Engineer: The target is a TlpA family protein disulfide reductase from Sphaerotilaceae: MDGGRWSLAPARGRPVLLNFWASWCEPCRAEMPSLELLAERHAAAGLEVLAVNFRETDAAIRRFLGVMPVSLPILRDADGGAAKAFGVRMFPTTVAIGRDGRVAWSAVGEADWTGALTRPWIAALLAG

The starting minibinder is: SKYLYFYDYDGNTFEIDEEILLDFIKNEPSEEAAELFASFVEKFAKINGIKSLRDAFELLADFLRDFARENGESTENADLLIAEVKKILGV

Analyst: All structures and effects on binding here are computed predictions, with nothing measured.

Engineer: The first mutant changes binder phenylalanine 63 to leucine. In helix 3, Phe63 rests against the target's Ala116, Leu117 and Pro120. What is the impact on binding strength?

Analyst: Predicted binding strength falls sharply, and no reliable bound arrangement emerges. Leucine is still hydrophobic, but its shorter, branched side chain may fit this helical patch poorly.

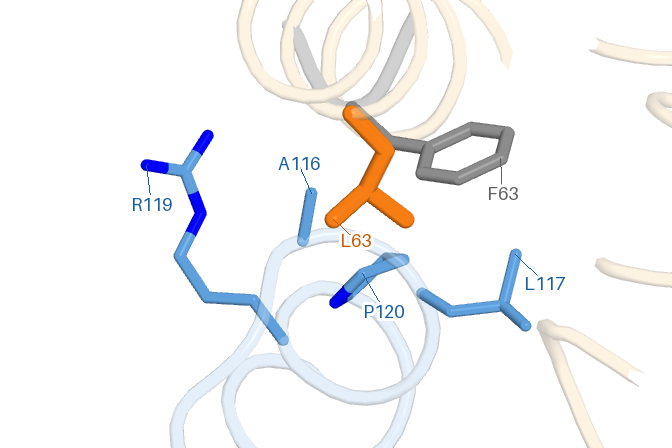
Phenylalanine 63 to leucine, overlaid on the parent's pose, with the old side chain gray, the new one orange, and target Ala116, Leu117, Arg119 and Pro120 blue. Only one of the repeated predictions is pictured each time, with dashes for its possible hydrogen bonds; the text counts only contacts that most of the models share.

Engineer: In the same helix, binder Phe67 only grazes target Ala116. Would you keep or drop phenylalanine 67 to methionine?

Analyst: Drop it; predicted binding suffers. Met67 settles against target Ala116, but binder Glu70 loses its packing and hydrogen bond there, and binder Phe63 loses target Leu117. The ring may help position its neighbors.

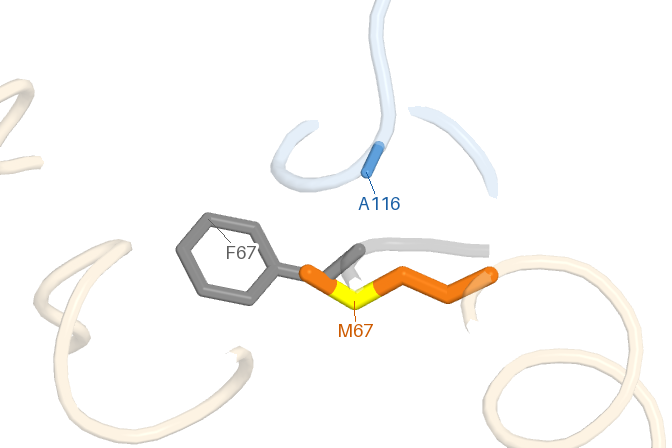
Phenylalanine 67 to methionine, beside target Ala116.

Engineer: Next are tyrosine 5 to proline and leucine 60 to valine. Binder Tyr5, in strand 1, lies against target Val108, their backbones hydrogen-bonded, while Leu60 in helix 3 touches target Pro120. True or false: this mutant is predicted to bind less tightly than the parent sequence.

Analyst: True, far less tightly, with no credible complex predicted. Proline lacks an amide hydrogen and suits strands poorly, so it could disrupt the pairing, while valine may fall short of Pro120. Either could be responsible.

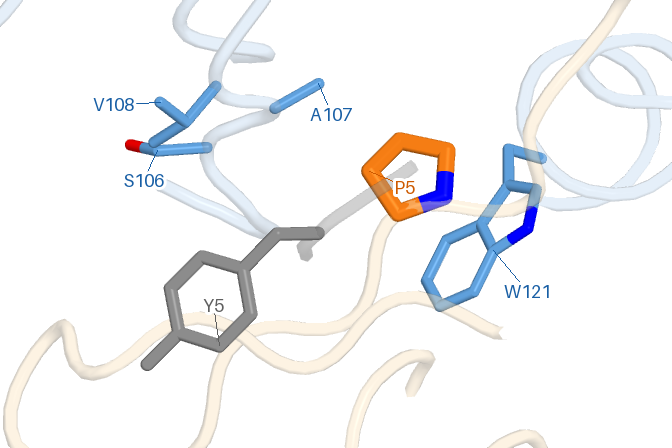
Tyrosine 5 to proline, overlaid on the parent's pose near target Ser106, Ala107 and Val108.

Engineer: Binder Ile47, in helix 2, leans on target Trp121. What's the likely effect of isoleucine 47 to tyrosine?

Analyst: Likely a large loss in binding, as the prediction finds no dependable placement. Several binder side chains already surround Trp121, probably leaving little room for a bulky ring with a polar tip.

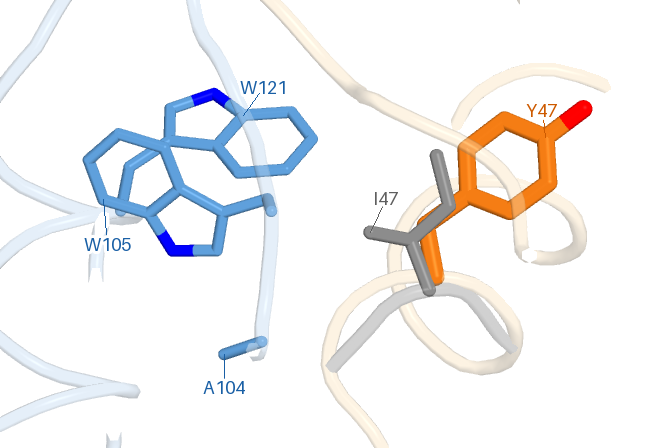
Isoleucine 47 to tyrosine, overlaid on the parent's pose near target Ala104, Trp105 and Trp121.

Engineer: Binder Leu4, in strand 1, touches target Ala111 and Leu117. Binder Tyr9, in a loop, meets target Val103 and hydrogen-bonds to the backbone of target Phe86. How would leucine 4 to valine with tyrosine 9 to serine change the interaction?

Analyst: It is expected to weaken it. Val4 keeps Ala111 but trades Leu117 for target Ala107, Ser9 makes no lasting contact, and binder Tyr5 stops packing against target Val108. Shorter side chains probably cover less hydrophobic surface, though their separate effects are unknown.

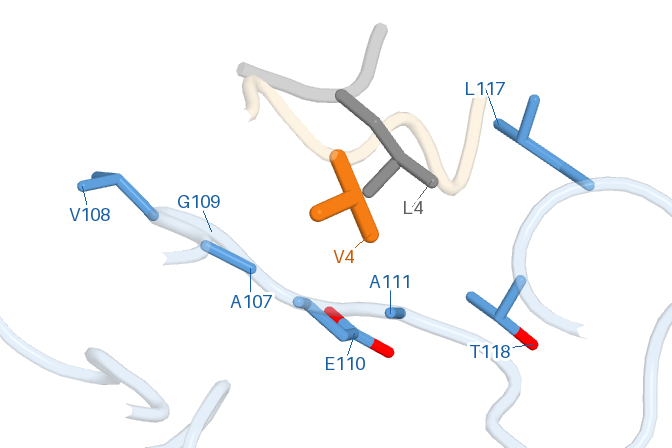
Leucine 4 to valine, near target Ala107, Val108, Ala111 and Leu117.

Engineer: In strand 1, binder Tyr7 touches target Ser106 and Val108, pairs backbones with Ser106 and hydrogen-bonds to the backbone of target Gly87. Binder Phe63 covers target Ala116, Leu117 and Pro120. Identify the impact of tyrosine 7 to valine with phenylalanine 63 to leucine.

Analyst: Computed binding strength drops steeply, leaving no trustworthy complex. Leu63 already does that alone, so this says little about Val7, except that it offers no rescue.

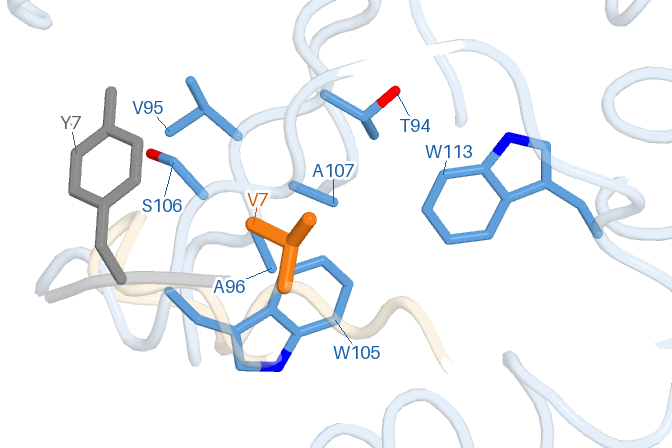
Tyrosine 7 to valine, overlaid on the parent's pose near target Trp105, Ser106 and Ala107.

Engineer: Binder Asn48, in helix 2, hydrogen-bonds to target Trp105 and touches target Trp121 and Ala124. Would you keep or drop asparagine 48 to tryptophan?

Analyst: Drop it; predicted binding suffers badly, and the binder has no clear place on the target. A large indole probably cannot fit beside the target's own tryptophans.

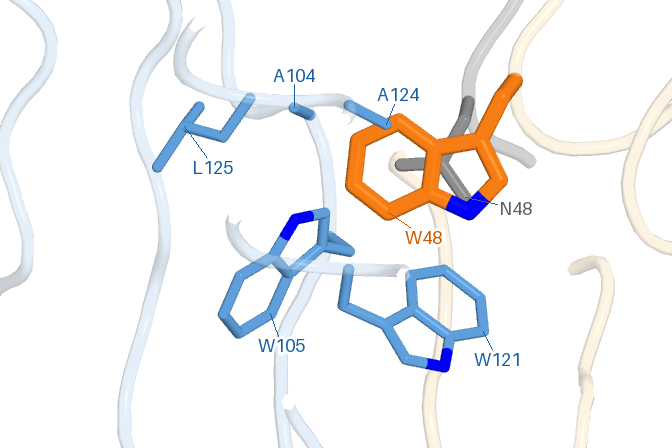
Asparagine 48 to tryptophan, near target Trp105, Trp121 and Ala124.

Engineer: Now take tyrosine 9 to glutamine, at the binder loop position that touches target Val103 and bonds to the backbone of target Phe86. True or false: it is predicted to bind less tightly than the parent sequence.

Analyst: False; it is predicted to bind more tightly, and this mutant becomes the parent sequence. Gln9 keeps Val103 and gives up the hydrogen bond, which seems dispensable. Glutamine may supply reach that serine lacks, but the contacts don't explain its advantage over tyrosine.

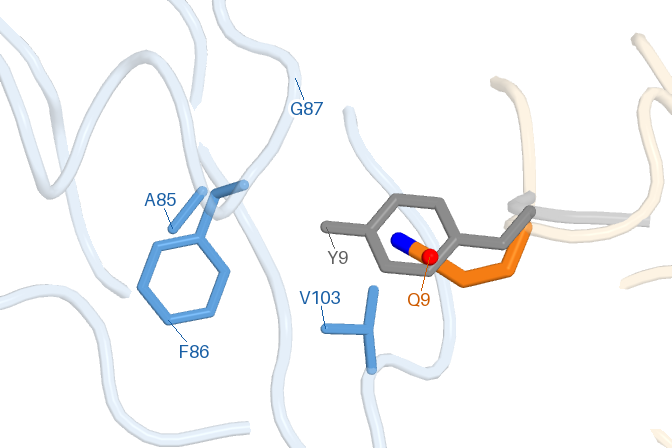
Tyrosine 9 to glutamine, near target Phe86, Gly87 and Val103.

Engineer: Binder Asp8, in strand 1, just brushes target Ala104, and binder Leu60 sits on target Pro120. What's the likely effect of aspartate 8 to histidine with leucine 60 to valine?

Analyst: A large predicted loss, without a convincing bound structure. Both mutants carrying Val60 fare this way, which suggests that leucine's length matters, but each has another replacement that could be the cause.

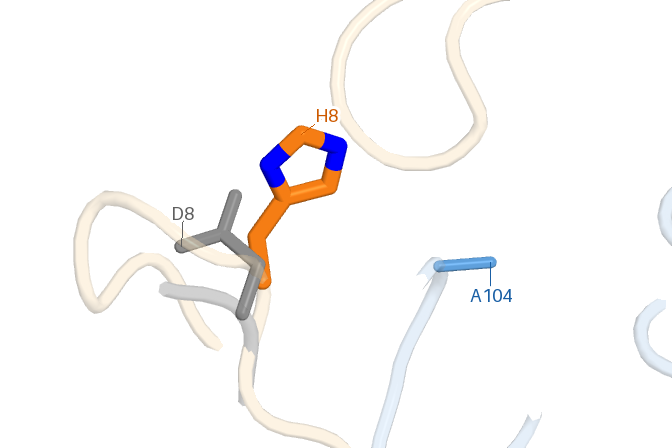
Aspartate 8 to histidine, beside target Ala104.

Engineer: Binder Glu35, in helix 2, has no consistent contact with the target. How would glutamate 35 to arginine change the interaction?

Analyst: It is expected to change little, so the parent sequence stays. Arg35 doesn't engage the target either, which probably explains why reversing the charge is tolerated.

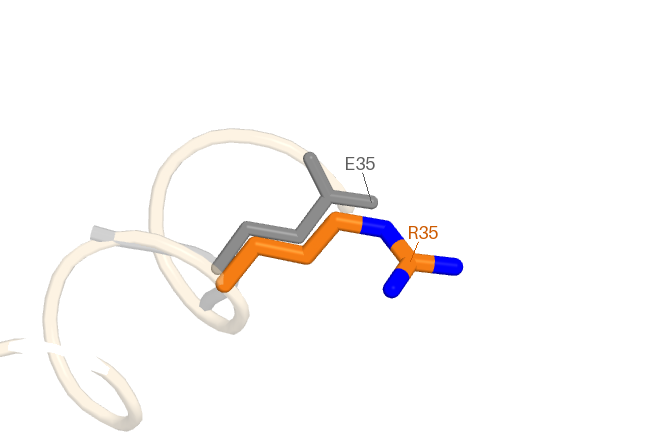
Glutamate 35 to arginine, with no target residue near enough to show.

Engineer: Binder Phe44, in helix 2, presses on target Pro120 and Trp121, while binder Phe63 meets target Ala116, Leu117 and Pro120. Identify the impact of phenylalanine 44 to tyrosine with phenylalanine 63 to glutamine.

Analyst: Modelled binding strength decreases greatly, and no well-defined complex remains. Both replacements bring polar groups to a hydrophobic patch, where shedding water without gaining hydrogen bonds may be costly. Neither can be singled out.

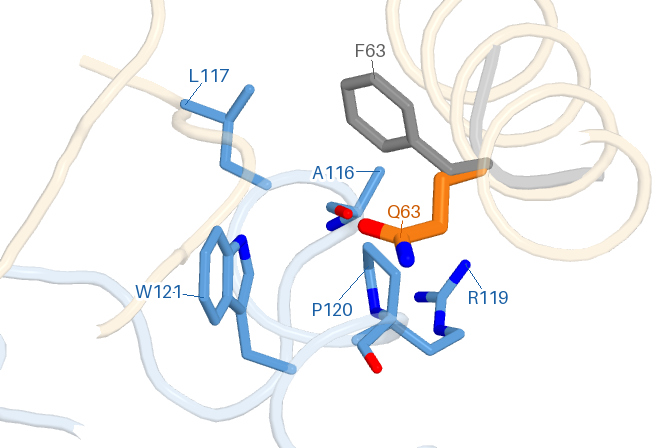
Phenylalanine 63 to glutamine, overlaid on the parent's pose near target Ala116, Leu117, Pro120 and Trp121.

Engineer: Binder Ala61, in helix 3, makes no persistent target contact. Would you keep or drop alanine 61 to glycine?

Analyst: Either way; predicted binding hardly shifts, and the parent sequence retains alanine. Gly61 also stays out of the interface. Glycine can destabilize helices, but no clear cost appears here.

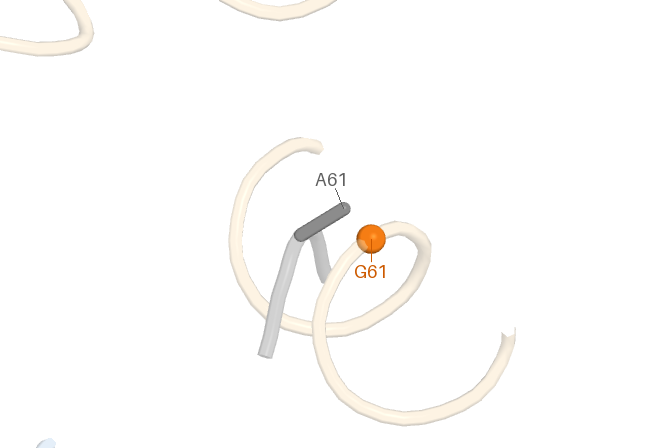
Alanine 61 to glycine, with no target residue close enough to draw.

Engineer: Binder Phe14, in strand 2, touches target Trp121. True or false: phenylalanine 14 to tyrosine gives weaker predicted binding than the parent sequence.

Analyst: True; predicted binding is much weaker. Yet Tyr14 still touches Trp121, and binder Leu59 gains contact with target Pro120, so the contacts don't account for the loss. One possibility is that the added hydroxyl is poorly accommodated in nonpolar surroundings.

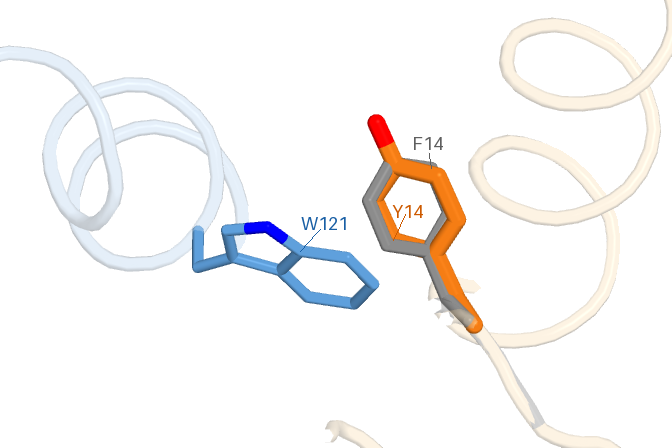
Phenylalanine 14 to tyrosine, beside target Trp121.

Engineer: Binder Asn48 bonds to target Trp105 and touches target Trp121 and Ala124, and binder Phe63 lies over the target's Ala116, Leu117 and Pro120. What's the likely effect of asparagine 48 to alanine with phenylalanine 63 to methionine?

Analyst: A predicted gain in binding, so both join Gln9 in the parent sequence. Ala48 keeps only Trp121, Met63 keeps only Pro120, and binder Ile50 now reaches target Ala124. Alanine may ease crowding where tryptophan would worsen it, and flexible, unbranched methionine may fit where leucine cannot. The gain belongs to the pair, since neither appears alone.

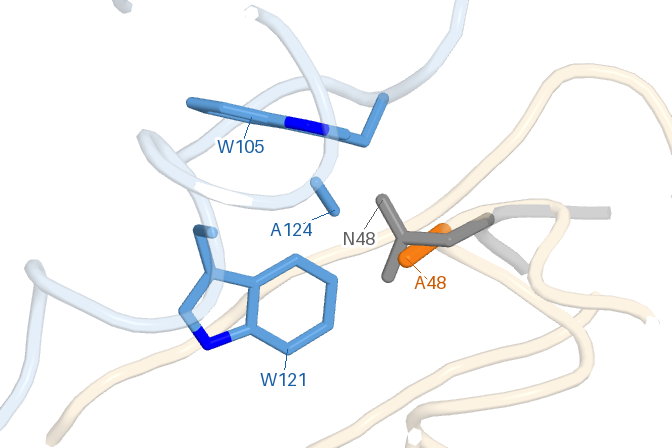
Asparagine 48 to alanine, near target Trp105, Trp121 and Ala124.

Engineer: Binder Met63 now rests on target Pro120. How would methionine 63 to lysine change the interaction?

Analyst: It is predicted to weaken it severely, leaving no reliable docking arrangement. Lysine is also long and flexible, so the likely problem is its charge against a nonpolar surface, perhaps compounded by nearby target Arg119.

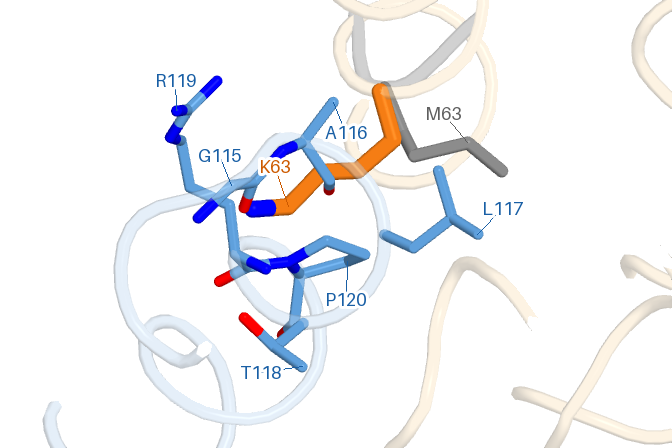
Methionine 63 to lysine, overlaid on the parent's pose near target Ala116, Leu117, Arg119 and Pro120.

Engineer: Binder Phe14 and Ile47 both contact target Trp121. Identify the impact of phenylalanine 14 to leucine with isoleucine 47 to valine.

Analyst: Predicted binding strength is about the same, and the parent sequence stays. Both new residues still touch Trp121, while binder Leu4 picks up target Ala111 and binder Met63 picks up target Ala116. These positions seem to accept smaller nonpolar side chains, at least together, far better than either accepts tyrosine.

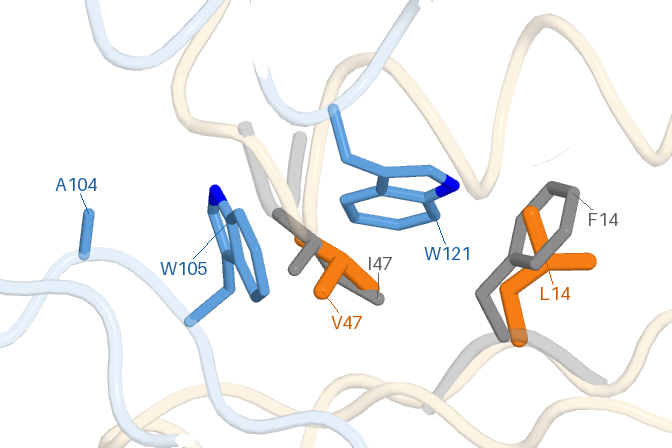
Phenylalanine 14 to leucine and isoleucine 47 to valine, near target Ala104, Trp105 and Trp121.

Engineer: Which design is best overall?

Analyst: The one combining tyrosine 9 to glutamine, asparagine 48 to alanine and phenylalanine 63 to methionine. It is predicted to bind far better than the start, with a confidently modelled interface: SKYLYFYDQDGNTFEIDEEILLDFIKNEPSEEAAELFASFVEKFAKIAGIKSLRDAFELLADMLRDFARENGESTENADLLIAEVKKILGV

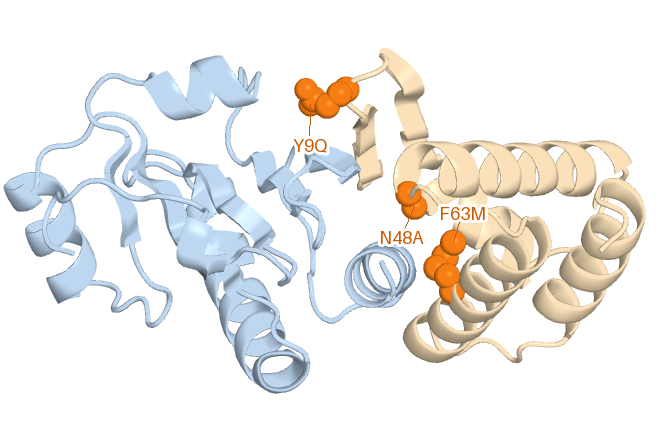
The whole final complex, with the target pale blue, the binder pale orange and side chains that differ from the start as orange spheres.

Engineer: What does this target want from a binder?

Analyst: The predictions favor a paired strand beside a closely fitted hydrophobic cluster. Binder Tyr5 and Tyr7 pair backbones with target Val108 and Ser106, so strand-compatible residues suit those positions. In the adjoining loop, glutamine at 9 is favored and reaches target Val103.

Binder Phe6, Phe14, Phe44, Ile47 and Ala48 surround target Trp121, while binder Phe44, Leu60 and Met63 cover target Pro120. Nonpolar side chains are favored at 14 and 47, as is a small residue at 48 combined with methionine at 63. Binder Leu4, Leu21 and Phe67 meet target Leu117, and the acidic binder residues Asp66 and Glu70 form salt bridges with target Arg119, though no mutant tests those charges.

The predictions argue against tyrosine at binder positions 14 or 47, tryptophan at 48, leucine or lysine at 63, and methionine at 67. Proline at 5, valine at 60, shortened side chains at 4 and 9, and tyrosine at 44 with glutamine at 63 are suspect only from paired replacements. Overall, they favor preserving the strand pairing and keeping extra bulk and polarity away from the target's Pro120 and Trp121.